# Fitting a minibinder to a bacterial RNA-binding protein

The surface this binder covers, on an RNA-binding protein from Pseudomonadota, is a stretch of helix and the loops around it. It offers a small hydrophobic patch, some hydroxyl groups, and positively charged lysine and arginine side chains.

Target sequence: MSEHAASMRIDKWLWAARFYKTRSLAAQAVEGGRVRINDQRVKPAKDVRVGDEVTVHIGELEWIVVVRALSAQRRSAPEAQQLYEEREESRAKRAEAVARRKQKLDPYRVERGRPTKKDRRAIRRFIEGG

The starting binder, a helical protein of 68 residues: GAEEILASLSPSDLQRAIEFARAELKLEGFDLSPSAALSHIRDLAEGADDGDEEAKRDFKKIMNYLAQ

Structure prediction before any mutation:
């Protein structure tokens, strides 16, 4: 149970708090410099504690949160939101980043599809039923 | 479940899953190696089997791509 530790790895906490979809992606984000604890760049294994301020960049967007709880498990989004409290200025910084992004056209469309059909039964069942 | 499906993919389907995930994540600002992308896919499959709806949704995206 997480209350046995006064701290935990920042990459696992970010995943549990639902900032990143997987632990692997969270670790990559920290290594790439997208995460700061108390305004300092850290390594994926760096410990985070209740009361620490964590800054997270996801794309051009930034979240500034204070850690309120530690959890070794990734739960529902509402439960994960209880792990932190977002600072009010966090919204303002995101709005500024969105405005700056709008100055650039985003001519996105990457199409890379080459259908491969082998034994599709298990794949089809997962798609239809989940 | 999802982990079984991932483990049963042919080498060419696994390669395509890896490249699809790499392309999708690049749009989100992540430039992963193939091995890092595979680790991410494995985490998605585990999460999907553990009831994580976001992981399930993303794993389904990969499966939909493979089924094309």
């Amino acid at each position: 149970m997480s209350e046995h530790a006064a701290s935990m790895r920042i990459d696992k906490w970010l995943w549990a708090a639902r900032f990143y979809k997987t632990r692997s992606l969270a670790a990559q984000a920290v290594e790439g410099g997208r995460v700061r604890i108390n305004d300092q760049r850290v390594k994926p294994a760096k410990d985070v504690r209740v009361g620490d301020e964590v800054t997270v960049h996801i794309g051009e967007l930034e979240w500034i949160v204070v850690v309120r709880a530690l959890s070794a498990q990734r739960r529902s989004a509402p439960e994960a939101q209880q792990l932190y409290e977002e600072r009010e200025e966090s919204r303002a910084k995101r709005a500024e980043a969105v405005a700056r992004r709008k100055q650039k056209l985003d001519p996105y469309r990457v199409e890379r599809g080459r259908p491969t059909k082998k034994d599709r039964r298990a794949i089809r069942r997962f798609i239809e039923g989940g | 479940g999802a982990e079984e499906i991932l483990a049963s993919l042919s080498p060419s389907d696994l390669q395509r899953a890896i490249e699809f995930a790499r392309a999708e994540l690049k749009l989100e600002g992540f430039d992963l190696s193939p091995s890092a992308a595979l680790s991410h896919i494995r985490d998605l499959a585990e999460g999907a089997d553990d009831g994580d709806e976001e992981a399930k949704r993303d794993f389904k995206k990969i499966m939909n791509y493979l089924a094309q």

At the outset, binder F30 lies against target Y20, L25, Q28 and A29. Binder H40 and D43 meet target T22 and S24, while the binder's acidic E28, D52, E54 and D58 face target R18, K21 and R74.

Each round applies substitutions to the best design so far, called the reference. All structures and binding outcomes here are computational estimates, and none has been measured.

## Round 1: R16P/H40Q/Y65F

R16P/H40Q/Y65F ranks far lower than the starting design. Binder H40 had hydrogen-bonded to target T22, and the variant has no reliably predicted binding position. Binder R16 and Y65 made no consistent target contact, but a proline inside helix 2 could disturb the fold, so the cause is uncertain.

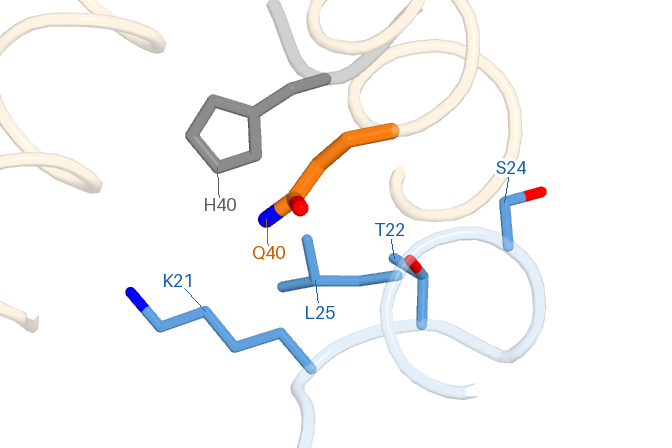
H40Q, with the old side chain in gray, the new one in orange, and target K21, T22, S24 and L25 in blue. Only one of the repeated predictions is pictured each time, with dashes for its possible hydrogen bonds; the discussion ignores those that don't recur across predictions.

## Round 2: A2V/D52N/F59A

With A2V/D52N/F59A, the design is expected to be a much weaker binder. It cannot be placed on the target with confidence. D52N removes the charge behind a salt bridge to target R74, while F59A, away from the contacts, may hollow out the binder's core.

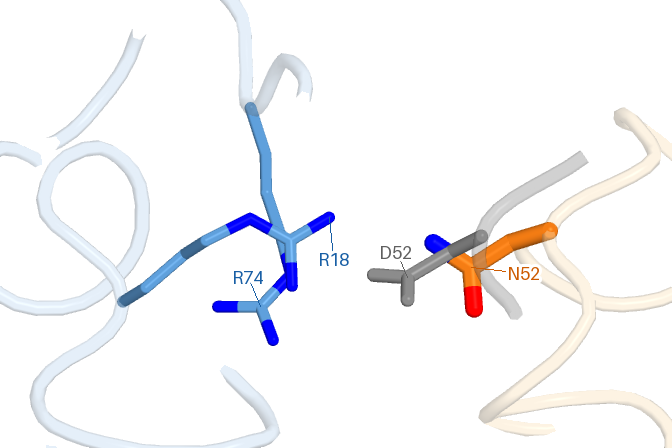
D52N beside target R18 and R74.

## Round 3: I5L/L27Y/F30D

I5L/L27Y/F30D ranks far below the reference, and no convincing complex emerges. Of these binder positions, only F30 had steadily engaged the target. Trading its ring for a small, charged aspartate probably suits target Y20, L25 and A29 poorly, though the other substitutions may contribute.

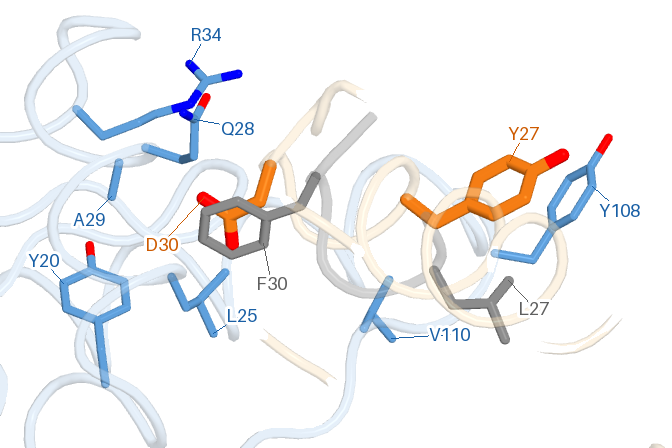
F30D and L27Y, with target residues including Y20, L25, Q28, A29 and Y108.

## Round 4: D43N

D43N ranks lower than the reference. Binder D43 had rested against target T22 and hydrogen-bonded to both the backbone and side chain of target S24, but with asparagine the placement becomes uncertain. A carboxylate probably makes a better acceptor here, near the start of a target helix, than a neutral amide.

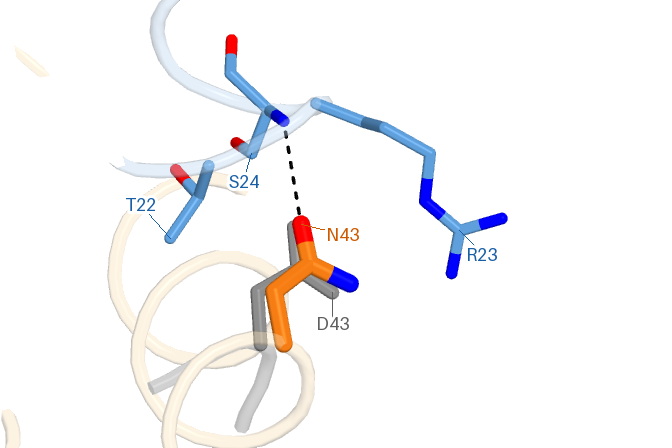
D43N next to target T22, R23 and S24.

## Round 5: E53P

E53P ranks far higher and becomes the reference. Neither residue keeps a contact with the target, so direct interactions do not explain the gain. Position 53 begins helix 4, where proline is often comfortable, and it may steady the binder's neighboring D52 and E54 for their salt bridges.

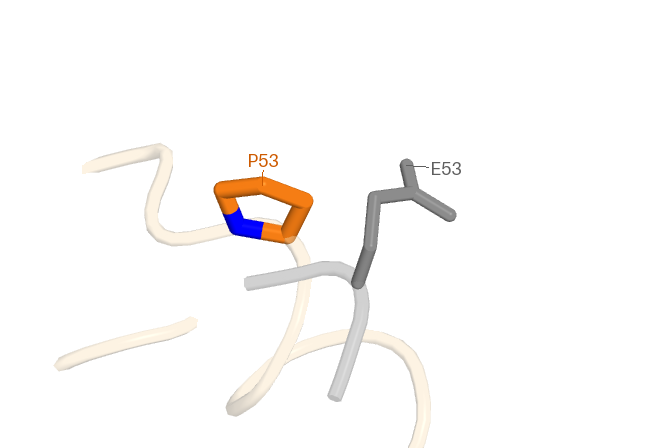
E53P, with no target residue near enough to be drawn.

## Round 6: D58Q

The D58Q variant is expected to be a weaker binder. Glutamine still touches target K21, but the aspartate's salt bridge is gone. The binder also moves, and its E54 loses the salt bridges to target R18 and R74, so the cost may extend beyond the substituted site.

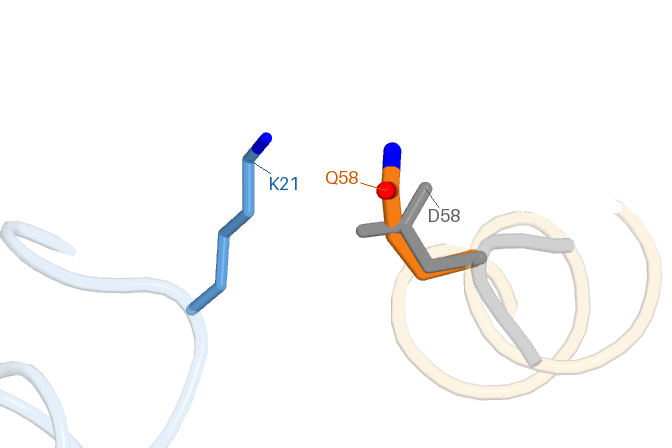
D58Q beside target K21.

## Round 7: A36E/H40F/D52N

A36E/H40F/D52N ranks much lower, with no dependable model of the complex. In the reference, binder A36 sits against target Q28, binder H40 hydrogen-bonds to target T22, and binder D52 pairs with target R74. Added bulk, a lost polar ring or a lost charge could each be responsible.

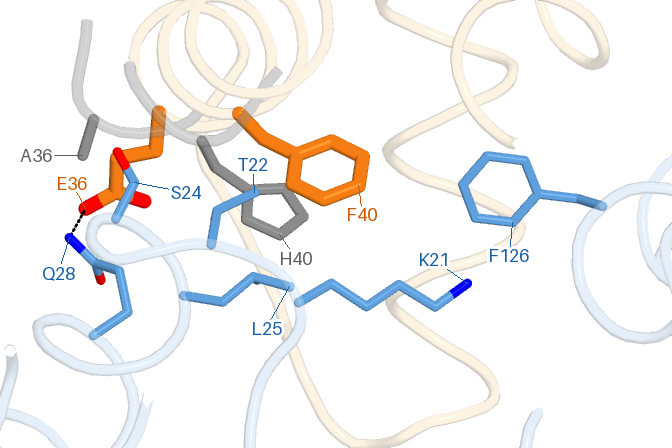
H40F and A36E among target residues including T22, S24, L25 and Q28.

## Round 8: F30W

F30W lowers the ranking. Tryptophan in this binder loop keeps phenylalanine's contacts with target Y20, L25, A29 and R34 and adds Q28, while binder H40 reaches target L25. Extra contact is no guarantee of improvement: the larger ring may push the binder into a less favorable position.

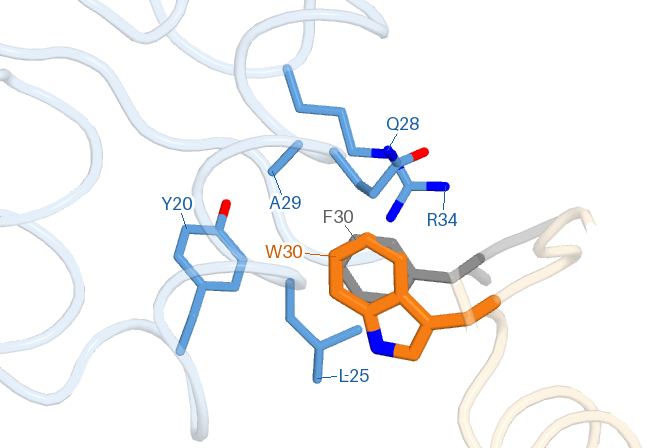
F30W against target Y20, L25, Q28, A29 and R34.

## Round 9: K61R

The K61R variant is expected to be a stronger binder, so the reference now carries E53P/K61R. The binder settles differently, yet neither side chain at this helix 4 position holds on to the target. The contacts leave the improvement unexplained.

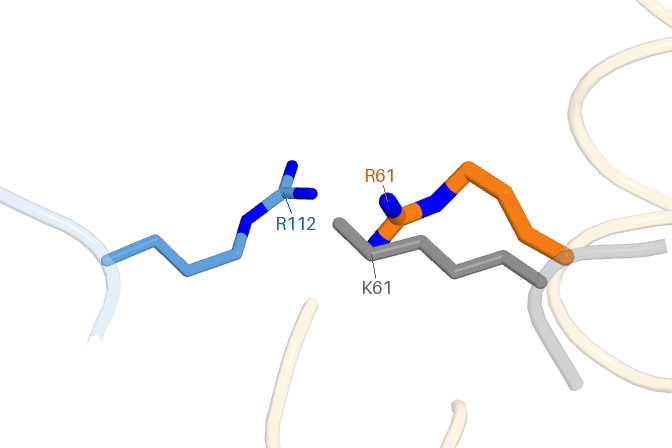
K61R with target R112.

## Round 10: L25H/G29P/R61I

L25H/G29P/R61I ranks far lower, and its binding position is unresolved. Binder L25 had leaned on the target's own L25, and the backbone of binder G29 had hydrogen-bonded to target R34. Histidine adds polarity to a hydrophobic contact, and proline may distort the loop. The newly gained arginine goes too, so the blame cannot be assigned.

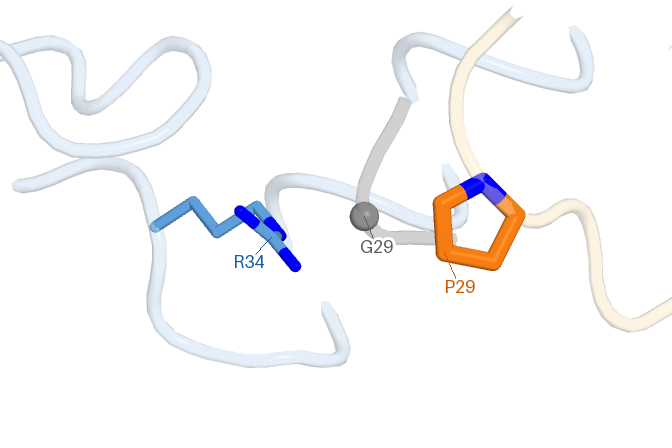
G29P near target R34, with the variant laid onto the earlier design's pose.

## Round 11: K60E

K60E ranks about level with the reference and is not kept. Neither lysine nor glutamate at this helix 4 site consistently meets the target, which may be why reversing the charge matters so little.

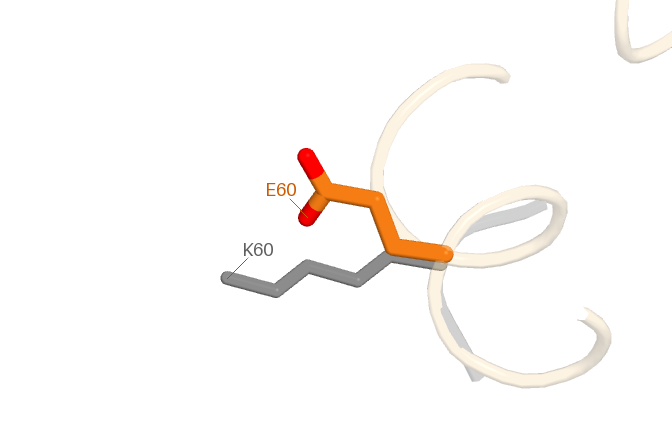
K60E, with no target residue within drawing range.

## Round 12: S33T

S33T is expected to make a much weaker binder. Neither version of this loop residue has a lasting target contact, although the binder changes position. Threonine's branched side chain might reshape the loop that carries binder F30 and L32, but the contacts offer no direct explanation.

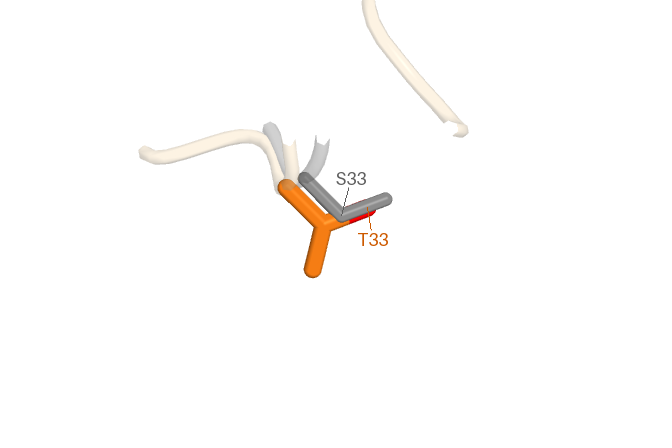
S33T, with no target residue close enough to show.

## Round 13: E24Y/D52E/Q68W

E24Y/D52E/Q68W falls far below the reference. Binder E52 preserves the salt bridges to target R18 and R74. Binder Y24 grazes target I123, and binder position 68 trades faint contacts with target A122 and R125 for one with E128. The repositioned binder also brings its F20 and Y65 against target I127. These additions along the target's tail apparently fail to offset whatever is lost.

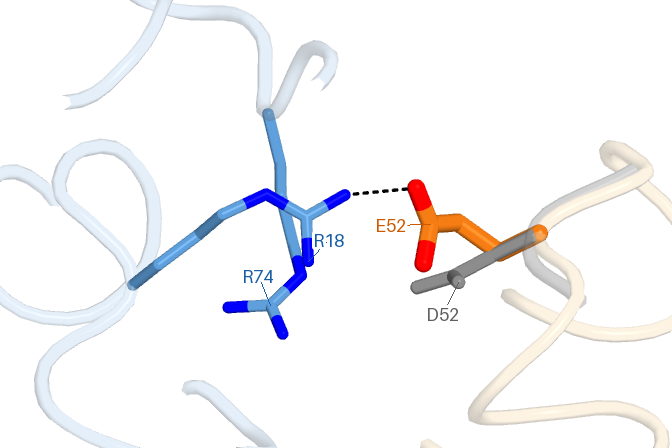
D52E with target R18 and R74, the old binder laid onto the new pose.

## Round 14: E24L

E24L ranks lower. The binding geometry changes, but this helix 2 position has no stable target partner before or after. The contacts do not reveal why glutamate is preferred.

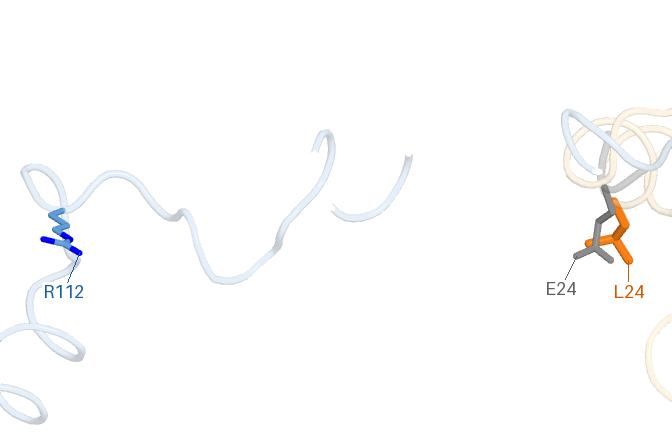
E24L with target R112.

## Round 15: E28A

With E28A, a far weaker binder is predicted. Alanine cannot keep the salt bridge from helix 2 to target K21, and as the binder moves, its R57 comes close to that lysine. An attraction seems to give way to a repulsion.

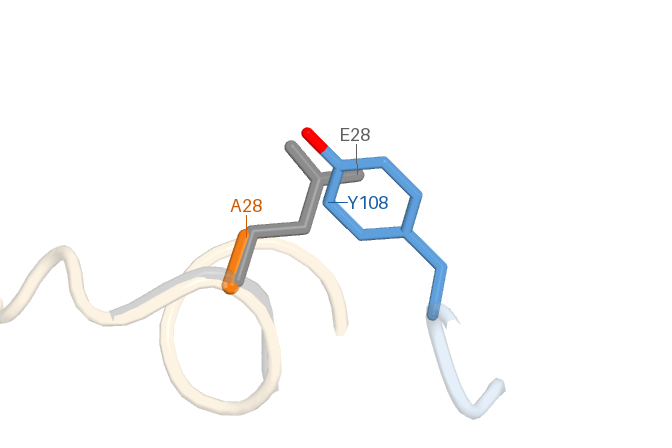
E28A with target Y108, the old binder laid onto the new pose.

## Round 16: E24R/H40F/D58N

E24R/H40F/D58N ranks much lower and yields no trustworthy binding arrangement. H40F removes the group that hydrogen-bonded to target T22, and D58N neutralizes a partner of target K21. Either could matter, as could the charge reversal at binder position 24.

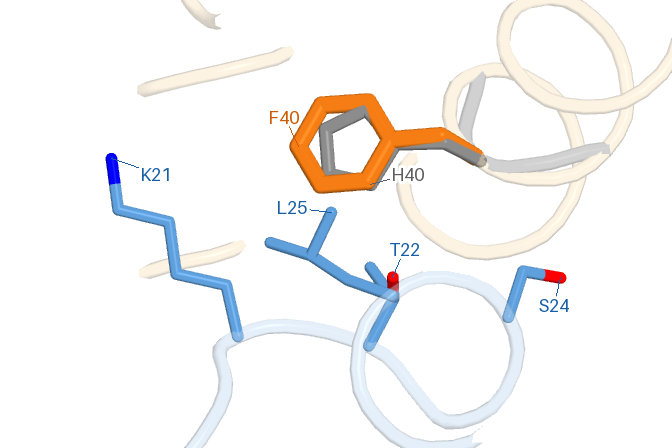
H40F with target K21, T22, S24 and L25, the variant laid onto the earlier design's pose.

## Round 17: D43N

D43N, now tried on the E53P/K61R reference, ranks far lower. Once more, the aspartate's contacts with target T22 and S24 give way to an uncertain placement. The repeat suggests that the carboxylate itself matters, since asparagine is nearly the same shape.

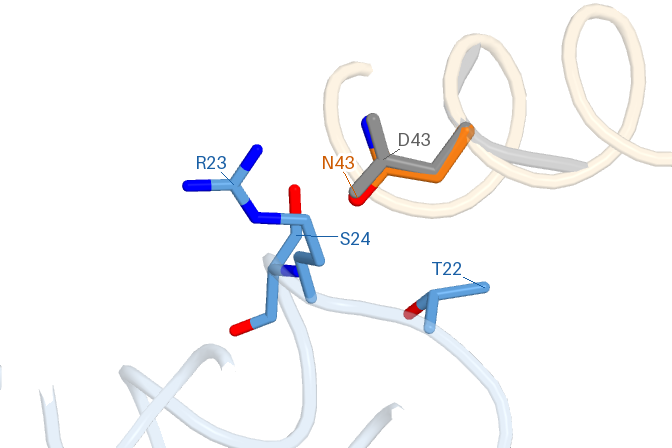
D43N with target T22, R23 and S24, the variant laid onto the earlier design's pose.

## Round 18: E3R/D58S/K60E

E3R/D58S/K60E ranks higher, and all three substitutions join the reference. Binder S58 hydrogen-bonds to target K21 in place of the salt bridge, and the binder shifts so that its R61 nears that lysine despite their like charges. Binder positions 3 and 60 still lack regular target contacts.

K60E alone made little difference, but neither E3R nor D58S is tested separately, so the credit stays with the combination. A charge at position 58 appears dispensable in this setting, and small serine may fit where the longer glutamine did not.

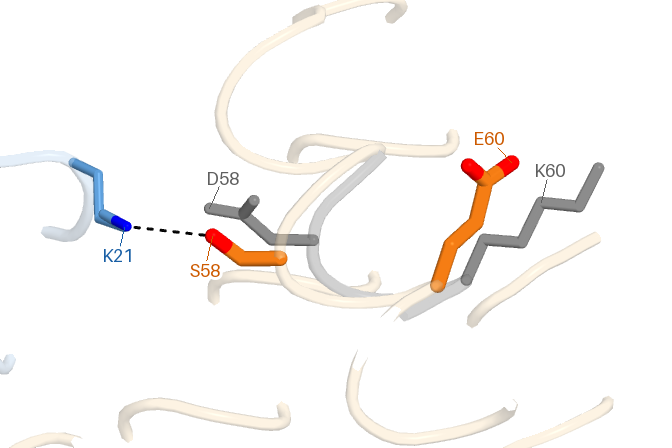
D58S and K60E with target K21.

## Round 19: E54K

E54K is expected to give a much weaker binder. The glutamate on helix 4 had formed salt bridges with target R18 and R74 and lain against target K21, whereas lysine only brushes these residues. Their positive charges probably repel it.

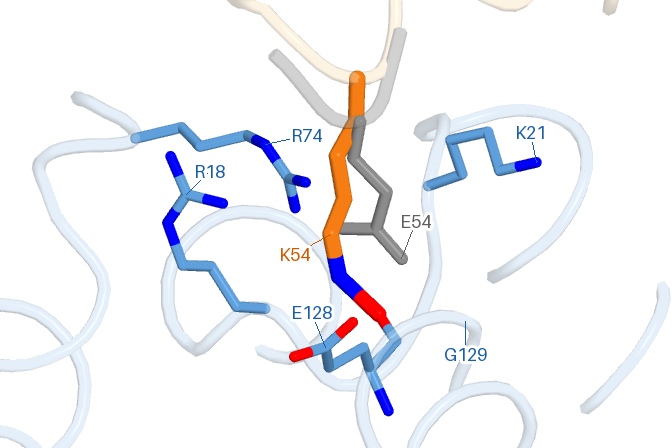
E54K with target R18, K21, R74, E128 and G129.

## The best design

The round 18 design, carrying E3R/E53P/D58S/K60E/K61R, is the best overall. It ranks far higher than the start, and its interface is predicted with confidence.

Final sequence: GAREILASLSPSDLQRAIEFARAELKLEGFDLSPSAALSHIRDLAEGADDGDPEAKRSFERIMNYLAQ

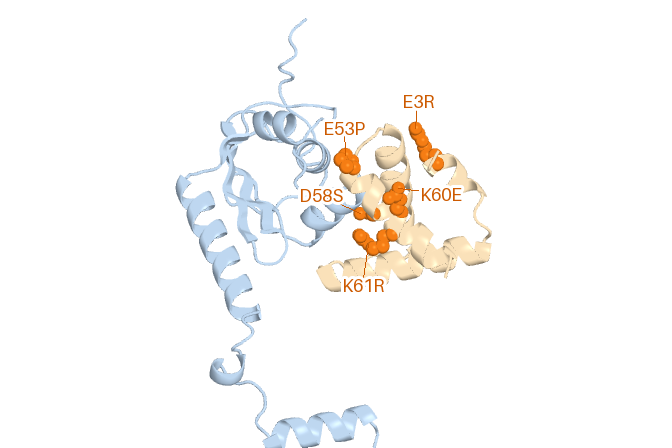
The final complex, with the target in pale blue, the binder in pale orange, and side chains that differ from the start as orange spheres.

## What this target wants from a binder

The predictions favor hydrophobic cover for the patch around target Y20, L25, Q28 and A29, supplied by binder F30 with L25 and L32 alongside. Phenylalanine fares better than the bulkier tryptophan. Nearby, the backbone of binder E28 and G29 hydrogen-bonds to target R34.

At target T22 and S24, they favor aspartate at binder position 43, supported by H40 and L44. Histidine seems worth keeping, although it is only ever replaced alongside other substitutions.

For the target's basic residues, they favor acidic partners: binder E28 at the site where it originally pairs with target K21, and binder E54 and, less conclusively, D52 facing target R18 and R74. Binder position 58 can be a serine, at least in the final combination.

Outside the direct contacts, the models prefer the binder's P53, E24 and S33, and arginine over lysine at position 61. They argue against neutralizing binder D43 or E28, reversing the charge of E54, and assuming that a larger side chain or extra contact will help.